Sequence changes in a minibinder for a DUF1398 family protein

The starting design is a 90-residue minibinder that lays its fourth strand alongside a strand of its target, a DUF1398 family protein from a Deltaproteobacteria bacterium. All structures and binding outcomes here are computational predictions, with no assay behind them.

Target sequence: MSPEVYAAIHDCAVESSLGKLHFGEVLRRLSAAGVESYHADYRDGHTRYYLPNGDTTAVLLGHEHPPIAEALDADALQEAIRGSQRGDVRYPEFIVRSCAAGCVGYVVWIAGRHVTYFGRRGEQHVERFPASL

Starting binder sequence: MMLSILKFEDDEYIYLIVKLYKDGEVIKEEFKLDISDPEKFKKQMKELEETLRKLLPEVSEEEFEKVLKIVRKFVEEGPEPNGLLIIHIN

Modelled complex:
Amino acid sequence: MSPEVYAAIHDCAVESSLGKLHFGEVLRRLSAAGVESYHADYRDGHTRYYLPNGDTTAVLLGHEHPPIAEALDADALQEAIRGSQRGDVRYPEFIVRSCAAGCVGYVVWIAGRHVTYFGRRGEQHVERFPASL
Amino acid sequence: MMLSILKFEDDEYIYLIVKLYKDGEVIKEEFKLDISDPEKFKKQMKELEETLRKLLPEVSEEEFEKVLKIVRKFVEEGPEPNGLLIIHIN
């Protein structure tokens, strides 16, 4: 992985964690860096980024995740997702709300233009990128 | 406040960029740990730990020990030669 791609991914993660970026801006930066997909696992505290050539890098969280509800609340989750897509909900707030809605993680398929969110029982909620993104 | 540690490793060194985000400010420290010399590595790890203590004076000894354990594991035992550690500290 080139130093420039490595730095772009990690700078994006830092700024997102500080609440400085909305989701569309994250997608633009990661797409420009060549990221194909990324997977967040809230309980394991990892987000792994995948490039088409098989290169990966990870962001590790050294703090506990917010409480995660037992059951997936698809309506509450969708409200948080739509807020994130509009730029009204930044990543720190999104994490709290998605955990409260029972989400344990997600996969962003950048080339596939959608996100799959997972609940504790393998429930799946698929949300496509809006056309404006 | 937020602590970030960016790790990169080659055959001879582990390189760390440590940033503390506090009250709208960013404090940056860089470290170069010699993998080929255990005595130097040990000394350099101690310098990292001392710097972290100075950056986090308001953190209790108990909480600091938790942070330090996570940082050591990330630096010494990380599953990969590169990565980013993020710790939100209250």

Binder Leu84 and Ile86 form backbone hydrogen bonds with target Ala58, Leu60 and Gly62. Binder Met2, Leu6 and Tyr21 cover a neighboring target helix, which carries Tyr6, His10, Val14 and Leu18, while binder Glu80 makes a salt bridge to target Arg48. Each candidate introduces swaps into the parent sequence, the best binder so far.

The first candidate combines Leu6Phe and Glu80Asp, which have a neutral influence on predicted binding. Binder Phe6 keeps leucine's contact with target His10 but loses target Tyr6, and the shorter Asp80 still pairs with target Arg48. Neither swap is retained.

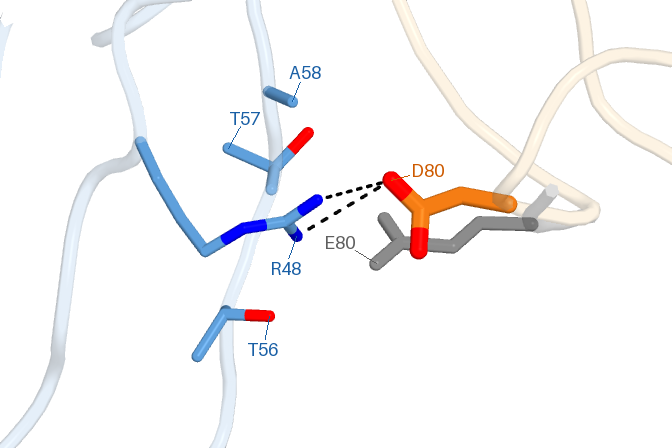
Glu80Asp near target Arg48, Thr56, Thr57 and Ala58, with the old side chain gray, the new one orange and target residues blue. Here and below, any dashes link polar atoms that lie close in one sampled model; the discussion ignores those that don't recur across predictions.

With Leu6Gln, predicted binding goes up. Leucine on the binder's first strand rested against target Tyr6 and His10; glutamine leaves Tyr6 but adds a hydrogen bond to His10. Its amide plausibly suits the polar histidine ring in this pose. This becomes the parent sequence.

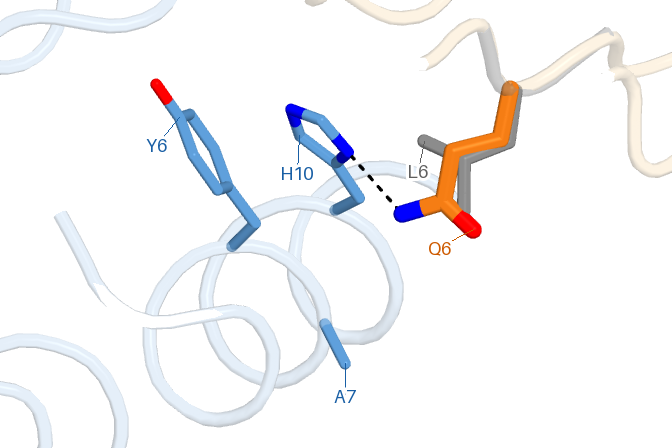
Leu6Gln near target Tyr6, Ala7 and His10.

Binding after Gly83Ser and Ile87Lys is predicted to be stronger. On the fourth strand, Gly83 only grazed the target, whereas Ser83 hydrogen-bonds to target His10 and pairs its backbone with Ala58 and Leu60. Position 87 trades contact with target Gly62 for hydrogen bonds involving the Ser17 backbone and His63.

The strand effectively slides by one residue, so binder Ser83 and Leu85 inherit the backbone pairing of Leu84 and Ile86. Binder Pro81 now meets target His46, Ala58 and Leu60, while binder Gln6 loses its hydrogen bond. The new alignment may explain the gain, but neither swap can be credited alone. Both enter the parent sequence.

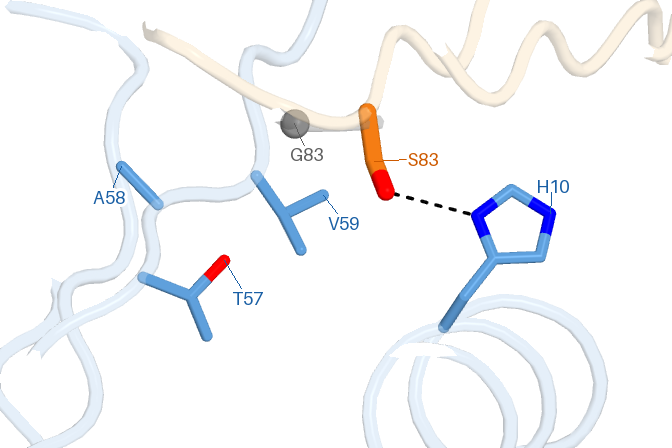
Gly83Ser near target His10, Thr57, Ala58 and Val59.

Glu80Asp alone gives a binder predicted to be looser than the parent sequence. The salt bridge to target Arg48 survives, but the pose shifts and binder Pro81 loses its contacts. The shorter acid may tug this loop out of place, a cost not evident in the first candidate, which had a different parent and a second swap. Glu80 stays.

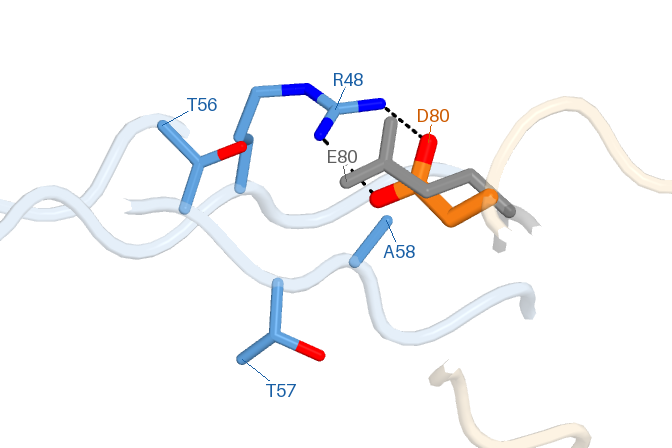
Glu80Asp near target Arg48, Thr56, Thr57 and Ala58.

His88Thr, near the binder's C-terminus, has a neutral influence on modelled binding. Histidine only brushed target His63, and threonine makes no lasting contact, so there seems little to lose. The parent sequence stands.

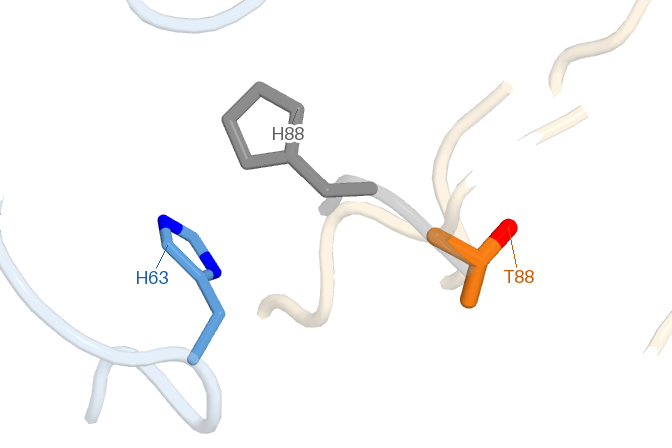
His88Thr near target His63.

With Lys87Glu, predicted binding stays about level. Like lysine, glutamate hydrogen-bonds to target Ser17 and uses its backbone to bond with His63. Tolerance of the reversed charge suggests that charge matters little here. Lys87 remains.

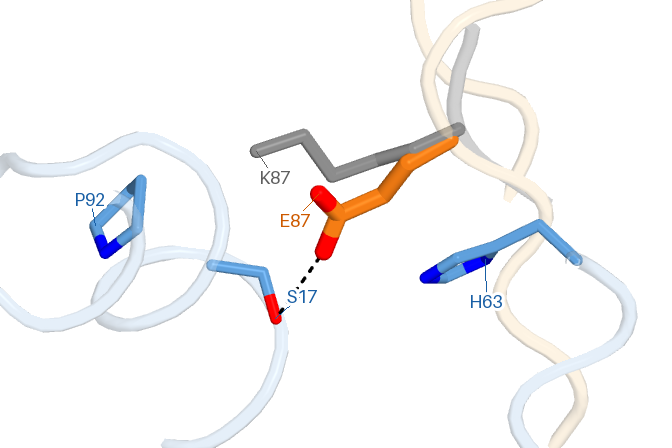
Lys87Glu near target Ser17, His63 and Pro92.

Binding after Glu80Leu and Leu84Met is predicted to be much weaker. Binder Leu80 cannot form the salt bridge and scarcely reaches target Arg48, while Met84 preserves contact with target Leu60. A hydrophobic group beside arginine is a plausible liability, though methionine may contribute too. Both are discarded.

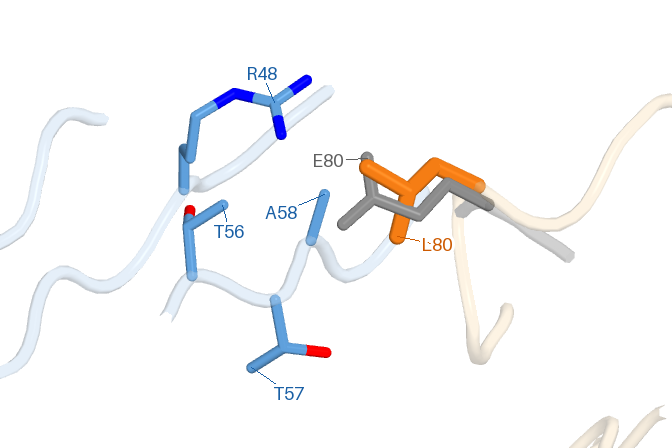
Glu80Leu near target Arg48, Thr56, Thr57 and Ala58.

Met2Ser with Asn82Phe gives a binder predicted to be on par with the parent sequence. Ser2 largely gives up methionine's hold on target Val14 and Leu18. In the binder's loop, Phe82 loses asparagine's hydrogen bond to target Thr57 but spreads its contact beyond Tyr6 to include Ile9, His10 and Val59. Gains and losses may cancel, and neither swap is kept.

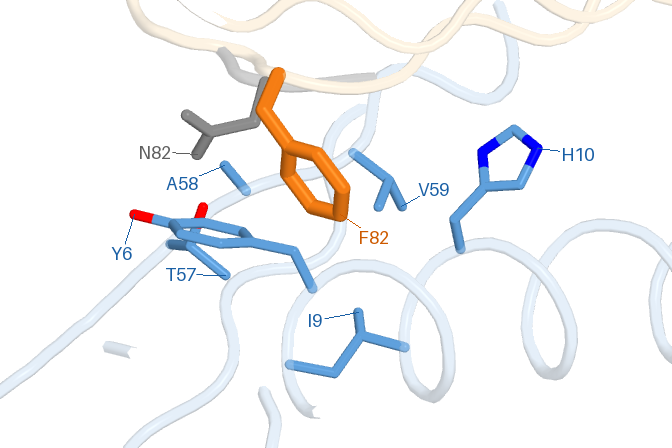
Asn82Phe near target Tyr6, Ile9, His10, Thr57, Ala58 and Val59.

Gln6Asp and Glu80Asp together strongly disfavor predicted binding. Binder Asp6 gains a hydrogen bond to target His10, and Asp80 keeps the bridge to target Arg48. However, the pose shifts and binder Pro81 again loses its contacts, as with Glu80Asp alone. The contacts do not explain why the penalty is larger. Both swaps are dropped.

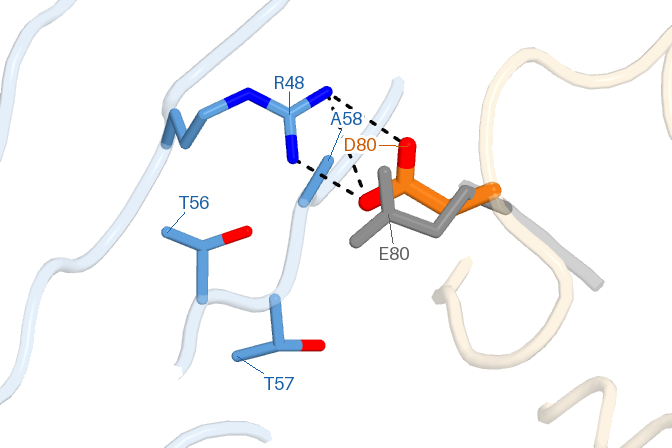
Glu80Asp near target Arg48, Thr56, Thr57 and Ala58.

With Gln6Gly and Leu85Val, predicted binding falls sharply, and no reliable bound arrangement emerges. In the parent sequence, Gln6 lies against target His10 and Leu85 nestles among target Ala13, Val14, Val59 and Leu61. Valine may underfill that hydrophobic patch, and glycine may destabilize the binder's first strand. The parent sequence stands.

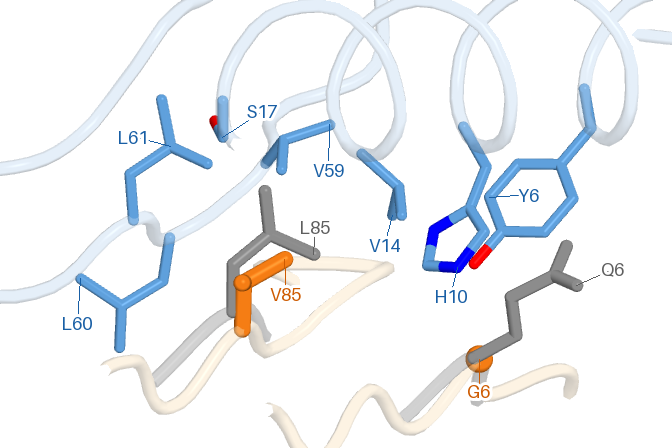
Leu85Val and Gln6Gly with target Tyr6, His10, Val14, Ser17, Val59, Leu60 and Leu61.

Binding after Pro81Ala is predicted to be about the same. Alanine keeps target Ala58 but loses His46 and Leu60. Binder Phe74 and Phe8 pick up target Leu60 and Pro3, respectively, perhaps compensating. Pro81 stays.

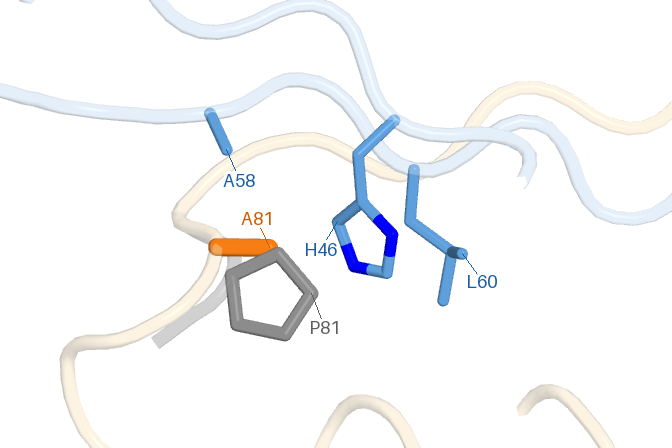
Pro81Ala near target His46, Ala58 and Leu60.

Pro81Ile also gives a binder predicted to match the parent sequence. Of proline's target partners, isoleucine keeps only His46. Binder Glu80 exchanges its salt bridge for backbone hydrogen bonds with target Thr57 and Ala58, suggesting that the bridge is replaceable. The swap is not retained.

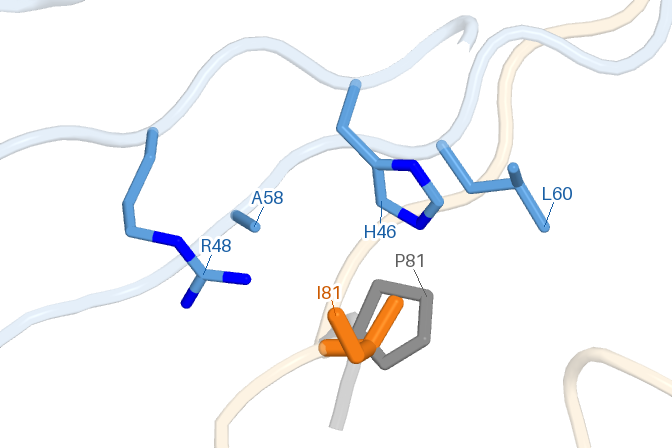
Pro81Ile near target His46, Arg48, Ala58 and Leu60.

Gln6Leu and Ser83Ile together disfavor predicted binding. Binder Leu6 loses glutamine's contact with target His10 and finds no steady partner. Ile83 touches target His10 and Val59 but lacks serine's hydrogen bond to His10 and its backbone pairing with Ala58. This site may prefer a small polar group, although the swaps are not separated. Neither is kept.

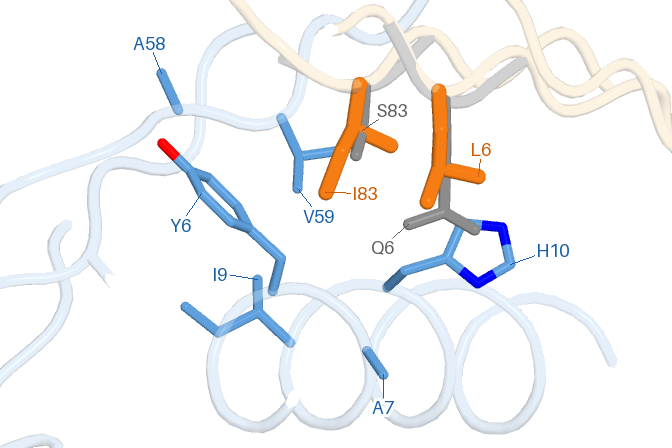
Ser83Ile and Gln6Leu with target Tyr6, Ala7, Ile9, His10, Ala58 and Val59.

With Met2Val, predicted binding goes down. Methionine spans target Val14 and Leu18, whereas the shorter valine reaches only Leu18. Reach therefore seems useful, and the earlier Met2Ser may have been offset by its accompanying Asn82Phe. Met2 remains.

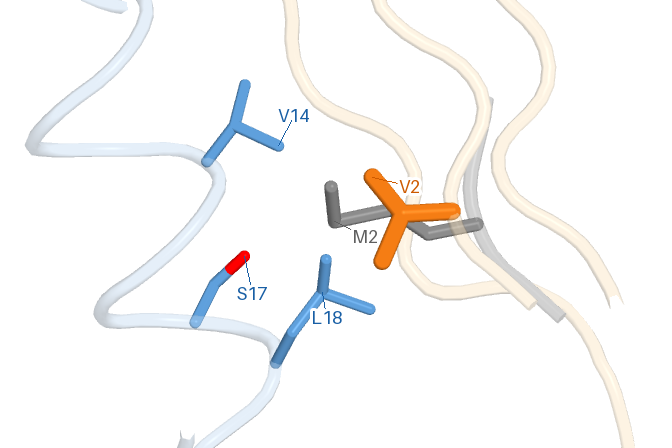
Met2Val near target Val14, Ser17 and Leu18.

Binding after Tyr21Asp and Leu85Lys is predicted to be far weaker, and the complex cannot be modelled with confidence. Tyr21, on the binder's second strand, covered target Val14 and Leu18, and Leu85 filled the adjoining patch. Both swaps bring charge to hydrophobic surface, so either could be responsible. Both are discarded.

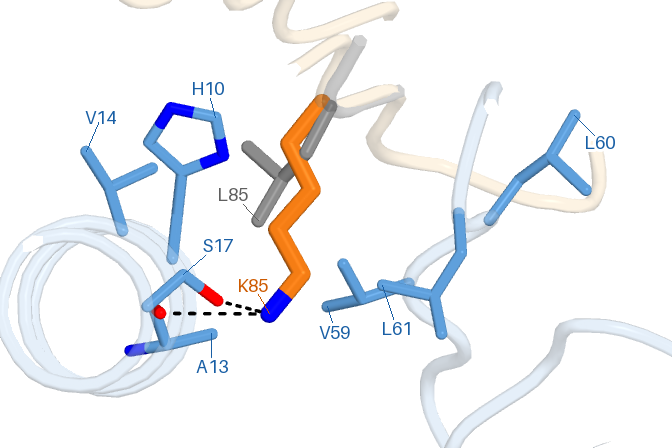
Leu85Lys near target His10, Ala13, Val14, Ser17, Val59, Leu60 and Leu61.

Gln6Leu with Pro81Val gives a binder predicted to be tighter than the parent sequence. Binder Leu6 now touches target Tyr6 and Ala7 as well as His10, while Val81 keeps only target His46. Binder Glu77 gains a hydrogen bond to that histidine, binder Phe8 and Phe74 meet target Pro3 and Leu60, and the Arg48 salt bridge disappears. Broader hydrophobic contact may explain the gain, though neither swap is isolated. Both are kept.

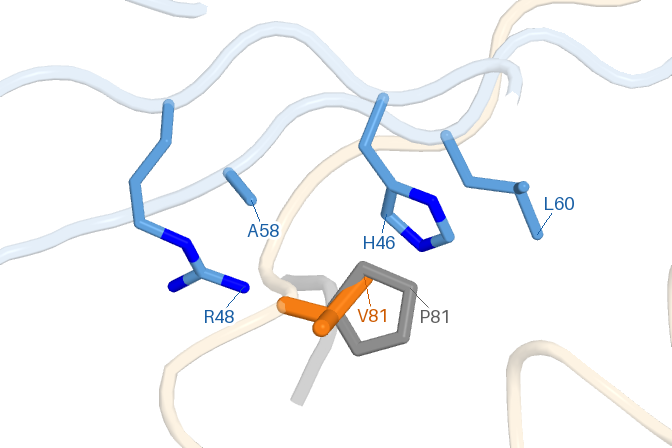
Pro81Val near target His46, Arg48, Ala58 and Leu60.

This candidate is the best overall, with a confidently modelled interface and much stronger predicted binding than the starting design. Position 6 has returned to leucine, leaving Pro81Val, Gly83Ser and Ile87Lys as the net changes.

Final binder sequence: MMLSILKFEDDEYIYLIVKLYKDGEVIKEEFKLDISDPEKFKKQMKELEETLRKLLPEVSEEEFEKVLKIVRKFVEEGPEVNSLLIKHIN

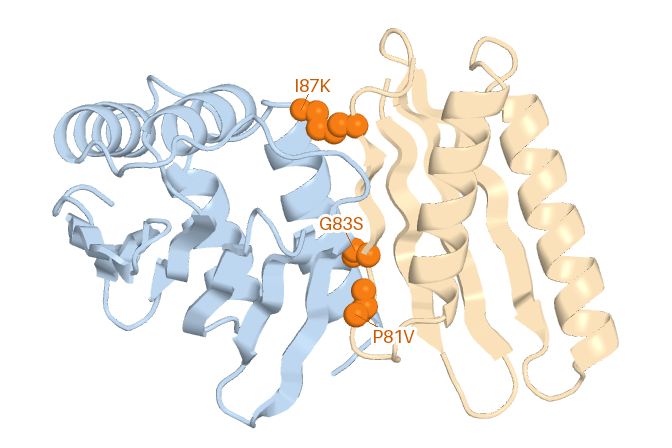
The final complex, with the target pale blue, the binder pale orange and side chains that differ from the start as orange spheres.

For this target, the predictions favor a binder strand paired with target Ala58, Leu60 and Gly62. The best arrangement has a small hydrogen-bonding serine at binder position 83 facing target His10, and leucine at 85 filling the hydrophobic patch between helix and strand. Large, uncharged side chains at binder positions 2 and 21 cover target Val14 and Leu18. Position 87 accepts a long polar residue of either charge, and position 88 appears to contribute little.

The choice between leucine and glutamine at binder position 6 depends on context, with leucine appearing alongside Val81 in the best design. Glutamate is favored at 80, although its salt bridge is dispensable. The predictions argue against shortening Met2 or Glu80 alone. On the less certain evidence of paired swaps, they also disfavor aspartate or glycine at 6, leucine at 80, bulk at 83, a smaller residue at 85, and charge at 21 or 85.